# Fitting a nanobody to a β-sheet face of a Rhodobacterales protein

An exposed β-sheet poses an awkward chemical problem. Greasy side chains sit beside polar groups and backbone edges, so a binder must cover the former while compensating for the water it strips from the latter. Here the sheet belonged to a Tat pathway signal sequence domain protein from Rhodobacterales, and the binder was a nanobody. Every structure and binding outcome below was computed, not measured.

Target sequence: MLLGQEGAAQAAPSISVEMNQIQQHEGACQLTFMLRNTLESDIATLVFETVLLTKDGAVNRLTLFDMRDVPSGTPRVRQFNVPALACVDLGQVLINGVAECSGNALDAQTCIQALQFPSRIDVEILG

Starting nanobody: QVQLQESGGGLVQAGGSLRLSCAASGRLDGLLAMGWYRQAPGKERELVATIFIIGFKYYADSVRGRFTIARDNAKNTVYLQMNSLNPEDTAVYYCNAILANFAGLTGYNYWGQGTQVTVSS

Computed backbone of the complex, before any changes:
């Protein structure tokens, strides 16, 4: 019975950037990301060219999300306060490009190809 | 700097179909999205459909299931297939392109001249 094990091993090494929580603060919507790096190499710099879309599909904001370092095996939580945004108006987070994804022992192509964007909430990351 | 040329508008009977085209030319560095807006007489311009360069598509509720947006990357052209048209779809349809500059965190909107769509009952 060799067939049942393949599903458990489907998780290739990756860099998971999870949309974890949004929380309304006065004057800003706070976005919380949980990052997990299962590559063997550390990420020294991770920066996303990001577009925030409203629920009716309009472009609300262009921004850069600087996730900083993401060491192998060590999760990171990164929070960003987006001013003048009501969380109820936020529809999706669109990753339009990756401005930086690299480390000392990690080339950019490998870094970018390893990215995954899960979400635990109704706001999805499109990328 | 960016020019958008619409075509494909015209008069069509209710229940009919039209296909709009929009060709983009000029400096398209940073192209984020292309799409269609419409404006009926006496009403505000409203978003109809958008296609983002990464492939995400958005449709207004009033057209979802009847209209389809598609992009030809090689020609920098976007199409709007409009099926099951009704008189409420009568409007001037405008092509829109959004270019992004992340160094300045600025978006730039460009508009075509518009093409009239008239749906007769």
């Amino acid at each position: 019975m060799l067939l049942g094990q393949e599903g458990a091993a489907q998780a290739a090494p990756s860099i998971s950037v999870e949309m974890n929580q949004i929380q309304q603060h006065e004057g800003a919507c706070q976005l919380t990301f949980m990052l997990r790096n299962t590559l063997e190499s550390d990420i020294a710099t991770l920066v996303f060219e990001t577009v925030l879309l409203t629920k009716d599909g309009a472009v609300n904001r262009l921004t850069l999300f600087d996730m900083r370092d993401v060491p192998s095996g060590t999760p990171r939580v990164r929070q960003f306060n987006v001013p003048a945004l009501a969380c109820v108006d936020l529809g999706q987070v669109l990753i339009n490009g990756v401005a930086e994804c690299s480390g000392n022992a990690l080339d950019a192509q490998t870094c970018i190809q390893a990215l995954q964007f899960p979400s635990r909430i109704d706001v999805e990351i499109l990328g | 700097q960016v020019q958008l040329q619409e075509s494909g508008g015209g008069l069509v009977q209710a229940g009919g179909s039209l296909r709009l085209s929009c060709a983009a030319s000029g400096r398209l560095d940073g192209l984020l999205a292309m799409g269609w807006y419409r404006q009926a007489p006496g009403k505000e311009r409203e978003l109809v459909a958008t296609i983002f360069i990464i492939g995400f598509k958005y449709y207004a509720d009033s057209v979802r299931g009847r209209f389809t947006i598609a992009r030809d990357n090689a020609k920098n052209t976007v199409y709007l297939q409009m099926n099951s048209l009704n008189p409420e779809d009568t409007a001037v349809y405008y092509c829109n392109a959004i270019l992004a500059n992340f160094a300045g965190l600025t978006g730039y909107n460009y508009w075509g001249q518009g093409t009239q769509v008239t749906v007769s009952s």

At each step, a script made substitutions in the best design so far, called the template. Substituted residues always belong to the binder.

## Step 1: A103R and G104T

Neither A103 nor G104, both in CDR3, had a lasting contact with the target. Were the binder to take on A103R and G104T, the predicted result would be improved binding, so this became the template.

The new residues made no lasting contacts either, but binder F56 gained target L94, and binder L105 gained target L62. The benefit may have come indirectly through loop shape, and neither substitution could be credited alone.

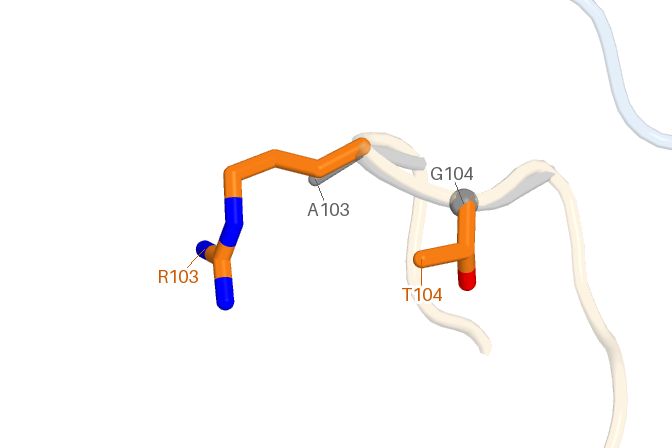
A103R and G104T, with old side chains gray and new ones orange; target residues, blue in close-ups, are too distant to appear here. Dashes in these pictures mark polar contacts in a single prediction; only those that persist from model to model count as bonds in the text.

## Step 2: A100G

A100 in CDR3 rested against target L62. Scoring A100G suggested essentially unchanged binding, and the template was kept.

Glycine only grazed L62. Binder L32 picked up that leucine while leaving target N96, and binder F56 lost target L94. L32 may have compensated for the missing methyl group.

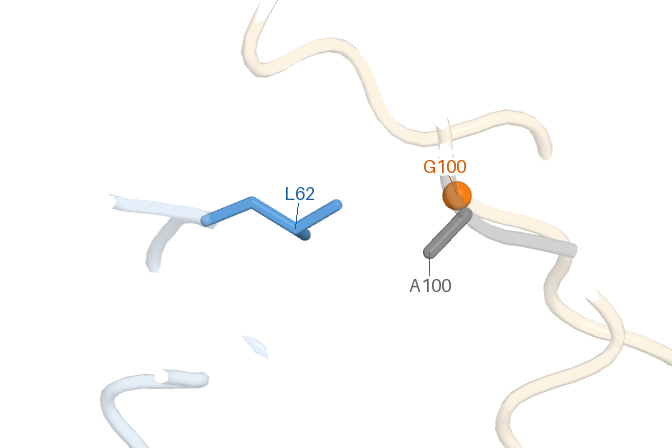
A100G beside target L62.

## Step 3: F56G and F102S

F56 in CDR2 covered target L53, L94 and L126, while F102 in CDR3 lay against target E49, T50, V51, L62, L64 and N96. If you made both substitutions, predicted binding dropped sharply, so they were discarded.

The binder could no longer be placed reliably. Losing two rings probably removed much of the buried surface, though their shares could not be separated.

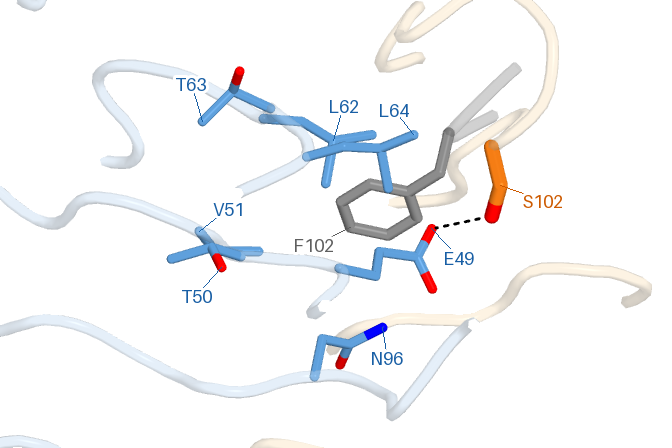
F102S with target E49, T50, V51, L62, L64 and N96.

## Step 4: L32I and F52D

L32 in CDR1 touched target V51 and N96, and F52 in CDR2 sat on target L53, V59 and L94. With L32I and F52D, the predicted result was a large loss of binding, and the template stood.

No trustworthy binding arrangement emerged. Burying a carboxylate among aliphatic side chains was a plausible cost, but the changed branching at position 32 may also have mattered.

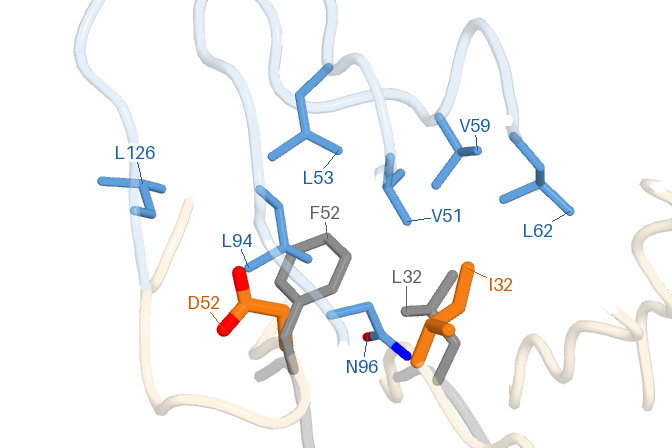
L32I and F52D with target V51, L53, V59, L94 and N96.

## Step 5: T104E and G107K

In CDR3, T104 had no consistent partner and G107 just brushed target L62. Scoring the pair suggested about the same binding, so neither was kept.

E104 stayed clear of the target, while K107 lay against target V59 and hydrogen-bonded to its backbone. The cost of ordering and partly desolvating a lysine may have cancelled that gain, or E104 may have offset it.

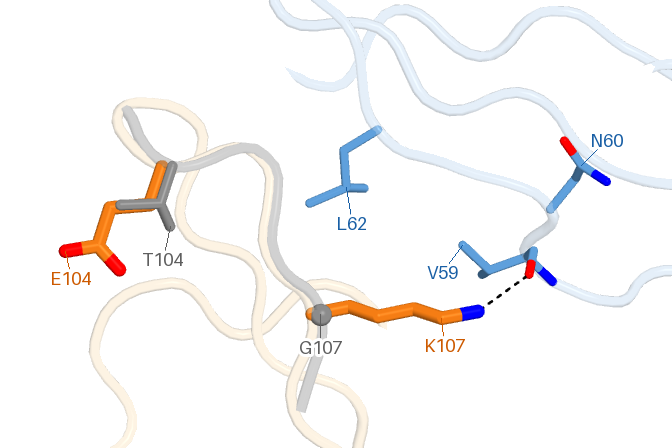
G107K and T104E with target V59, N60 and L62.

## Step 6: I54S and L105D

I54 in CDR2 contacted target L94 and N96, and L105 in CDR3 contacted target L62 and T63. If you made both polar, modelled binding fell steeply. The template was retained.

S54 hardly reached its former partners. D105 kept both of its neighbours and hydrogen-bonded to T63, while binder I98 gained target V59 and binder F102 gained target T63. Those additions apparently could not repay the loss of hydrophobic burial.

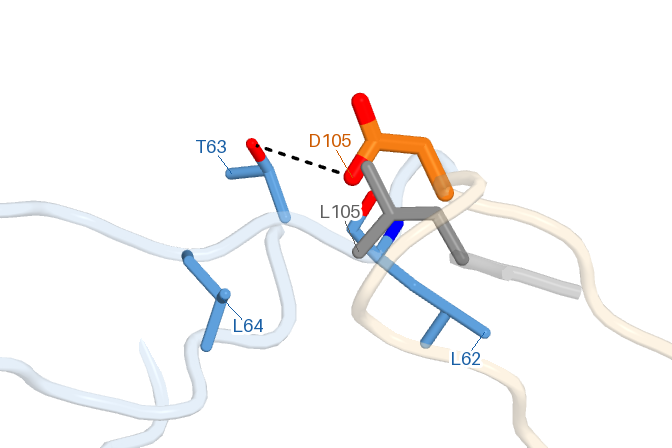
L105D beside target L62, T63 and L64.

## Step 7: F52R

F52 occupied the patch formed by target L53, V59 and L94. Were it to become arginine, the expected result would be much weaker binding, so F52 stayed.

The binder shifted, with R52 touching target L94 and hydrogen-bonding to the backbone of target I95 and G127. Binder Y37 and L47 found new contacts, but binder L32 lost target V51, and binder I54 lost target L94 and N96. This single substitution suggested that the patch suited a nonpolar ring far better than a charge.

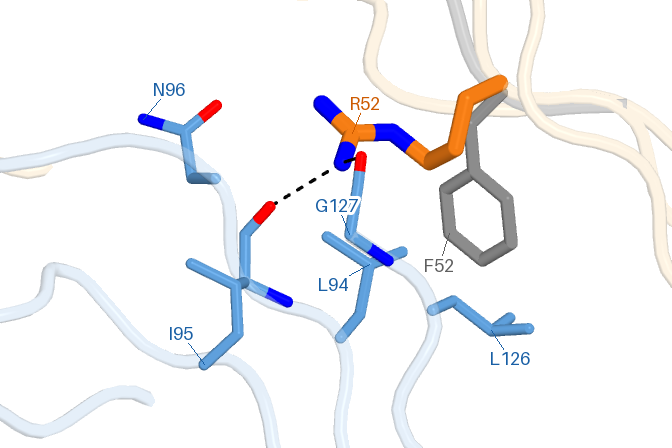
F52R near target L94, I95 and G127, with the old binder overlaid on the new pose.

## Step 8: G107Y

G107 in CDR3 had only a glancing contact with target L62. Scoring G107Y suggested better binding, and it entered the template.

Tyrosine covered target V59 and L62 and hydrogen-bonded to the V59 backbone. Lysine had also bonded there without a net benefit, so the ring's reach across both side chains was the likelier explanation.

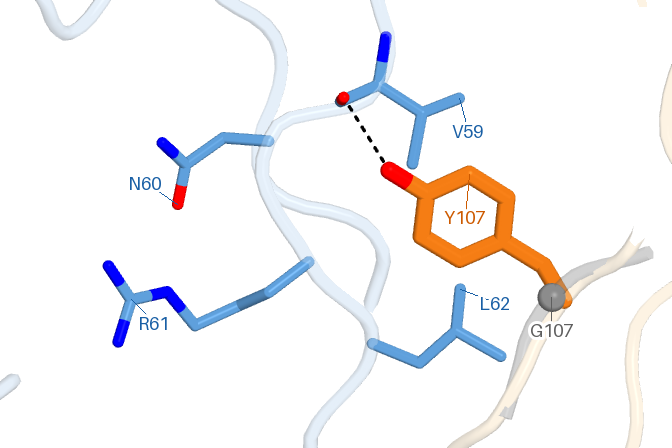
G107Y with target V59, N60, R61 and L62.

## Step 9: I54L and F102R

In this template, I54 touched target L94, N96, L126 and G127, and F102 touched target E49, T50, L62, L64 and N96. If you made both substitutions, computed binding went far down, and neither was carried forward.

L54 kept only N96, and R102 kept only E49, forming a salt bridge with it. Binder L32 also lost target N96. One ion pair was probably a poor trade for broad packing at two positions.

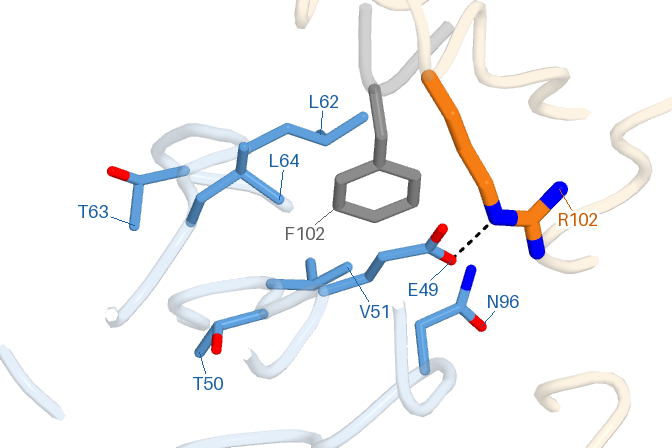
F102R with target E49, T50, L62, L64 and N96.

## Step 10: A100Y and F102Y

A100 leaned on target L62, which F102 also touched along with target E49, T50, L64 and N96. With tyrosine at both positions, the predicted result was a severe loss of binding. The template did not change.

Y100 still met L62. Y102 hydrogen-bonded to the T50 backbone but lost N96, and binder L105 came away from target L62. Crowding or hydroxyl burial may have contributed, but these modest changes did not explain so large a drop.

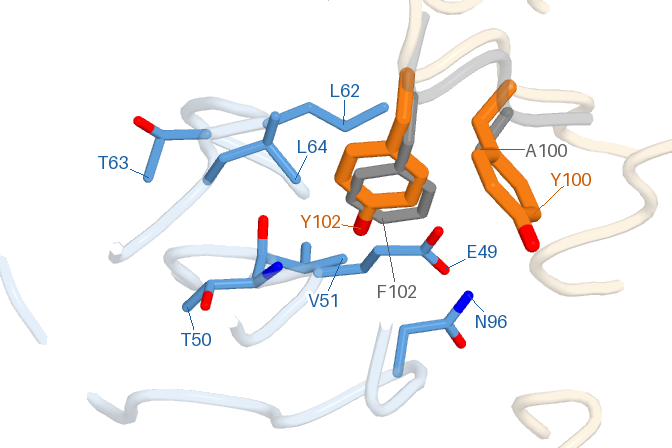
F102Y and A100Y with target E49, T50, L62, L64 and N96.

## Step 11: K57I and Y107F

K57 in CDR2 had no stable target contact, while Y107 covered target V59 and L62 and bonded to the V59 backbone. Scoring the pair suggested little change in binding, so K57 and Y107 remained.

I57 found no partner, and binder F56 gained target Q92. F107 kept the packing without the hydrogen bond, supporting the idea that the ring mattered most.

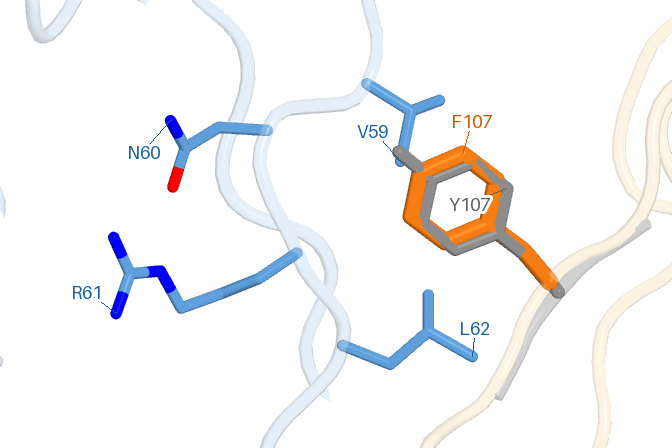
Y107F with target V59, N60, R61 and L62.

## Step 12: F56S and L105Y

F56 spanned target L53, L94 and L126, and L105 lay on target L62 and T63. If you made these substitutions, predicted binding plunged, so both were dropped.

S56 held only L126, whereas Y105 kept its partners and added target L64. Uncovering the leucine cluster seemed the likelier cause, although tyrosine's bulk could not be ruled out.

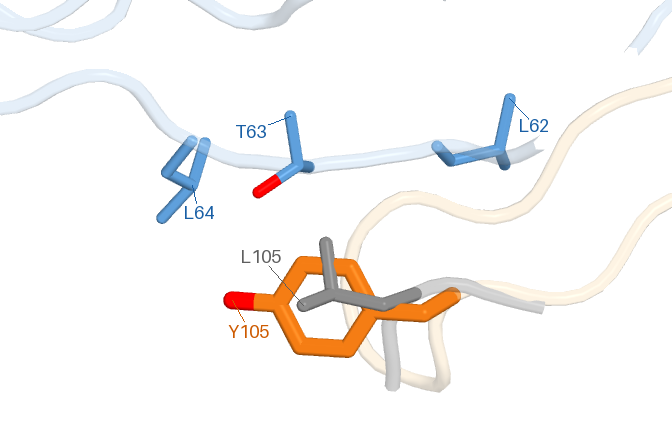
L105Y beside target L62, T63 and L64.

## Step 13: Y58W and A100G

Y58 in CDR2 lay on target loop residues D56 and G57, hydrogen-bonding to the D56 backbone, and A100 touched target L62. Were the binder to take on both substitutions, the expected result would be stronger binding. This became the template.

W58 kept both loop contacts without the bond, and G100 scarcely reached L62. Binder L32 again traded target N96 for L62, and binder F56 gained target Q92. Since A100G alone had been neutral in an earlier template, the broader indole was probably responsible, though it was never tried alone.

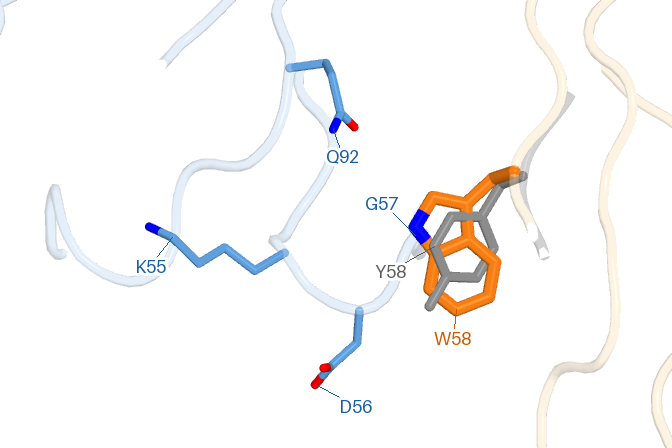
Y58W with target K55, D56, G57 and Q92.

## Step 14: I54H

I54 sat against target L94 and N96. Scoring I54H suggested poorer binding, and isoleucine stayed.

Histidine kept both contacts and hydrogen-bonded to the N96 backbone, but binder F56 lost target L94. The flat, polar ring probably fitted this leucine less well and disturbed the neighbouring packing.

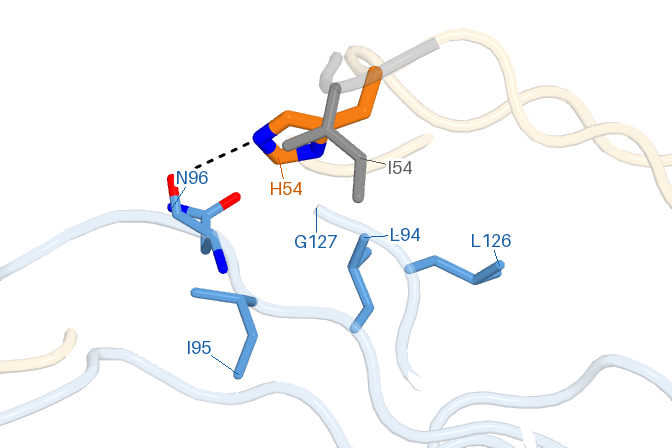
I54H with target L94, I95, N96, L126 and G127.

## Step 15: F52P and L105F

F52 rested on target L53 and L94, and L105 on target L62 and T63. If you made both substitutions, modelled binding fell heavily, leaving the template in place.

P52 retained only L94, and F105 exchanged L62 for target L64. Binder I54 and F56 both lost target L94, and F56 also lost target L53. Proline may have distorted CDR2, but its effect was not isolated.

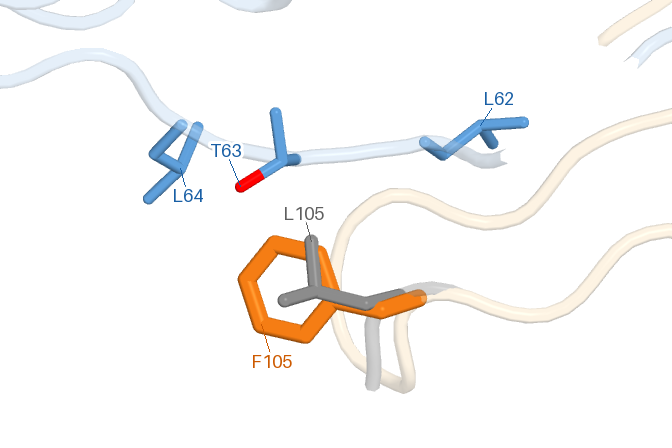
L105F beside target L62, T63 and L64.

## Step 16: I54L and W58S

I54 met target L94 and N96, and W58 covered target D56 and G57. With I54L and W58S, the predicted result was a loss of binding, so neither was adopted.

L54 again kept only N96, and S58 bonded to the D56 backbone without covering the loop. Binder framework residue L47 moved from target G57 to D56 and A58, and binder F56 lost target L94. Reduced packing at either substituted position could have accounted for the decline.

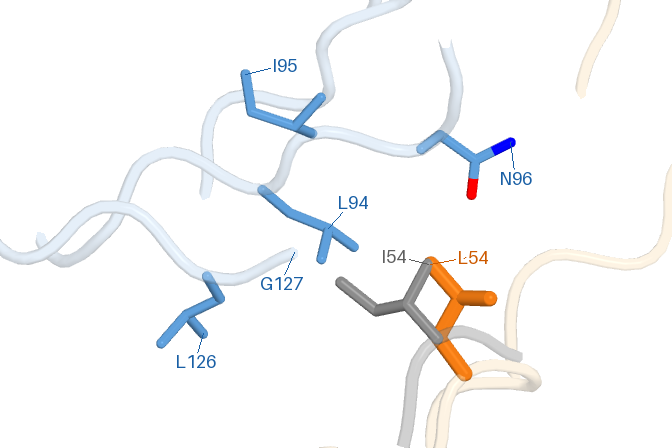
I54L with target L94, I95, N96, L126 and G127.

## What this target wants from a binder

The best design came from step 13 and carried Y58W, A100G, A103R, G104T and G107Y. It was predicted to bind far better than the starting nanobody, with a confidently modelled interface.

Final sequence: QVQLQESGGGLVQAGGSLRLSCAASGRLDGLLAMGWYRQAPGKERELVATIFIIGFKWYADSVRGRFTIARDNAKNTVYLQMNSLNPEDTAVYYCNAILGNFRTLTYYNYWGQGTQVTVSS

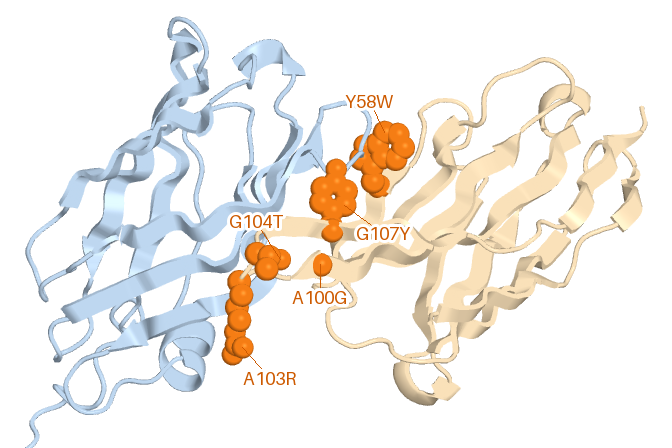
The final complex, with the target pale blue, the binder pale orange and side chains that differ from the start as orange spheres.

The predictions favor broad hydrophobic coverage. In CDR2, that means F52, I54 and F56 over the target's L53, L94 and L126 cluster, plus a large aromatic at position 58 against target D56 and G57. In CDR3, they favor F102 across target E49, T50, L62, L64 and N96, leucine at 105 beside target L62 and T63, and tyrosine or phenylalanine at 107 over target V59 and L62. Binder L32 adds contact with target V51 and L62, while binder position 100 accepts alanine or glycine.

They disfavor small, polar or charged replacements at binder positions 52, 54, 56, 102 and 105, although much of that evidence came from paired substitutions. Above all, they argue against trading nonpolar packing for a hydrogen bond or salt bridge.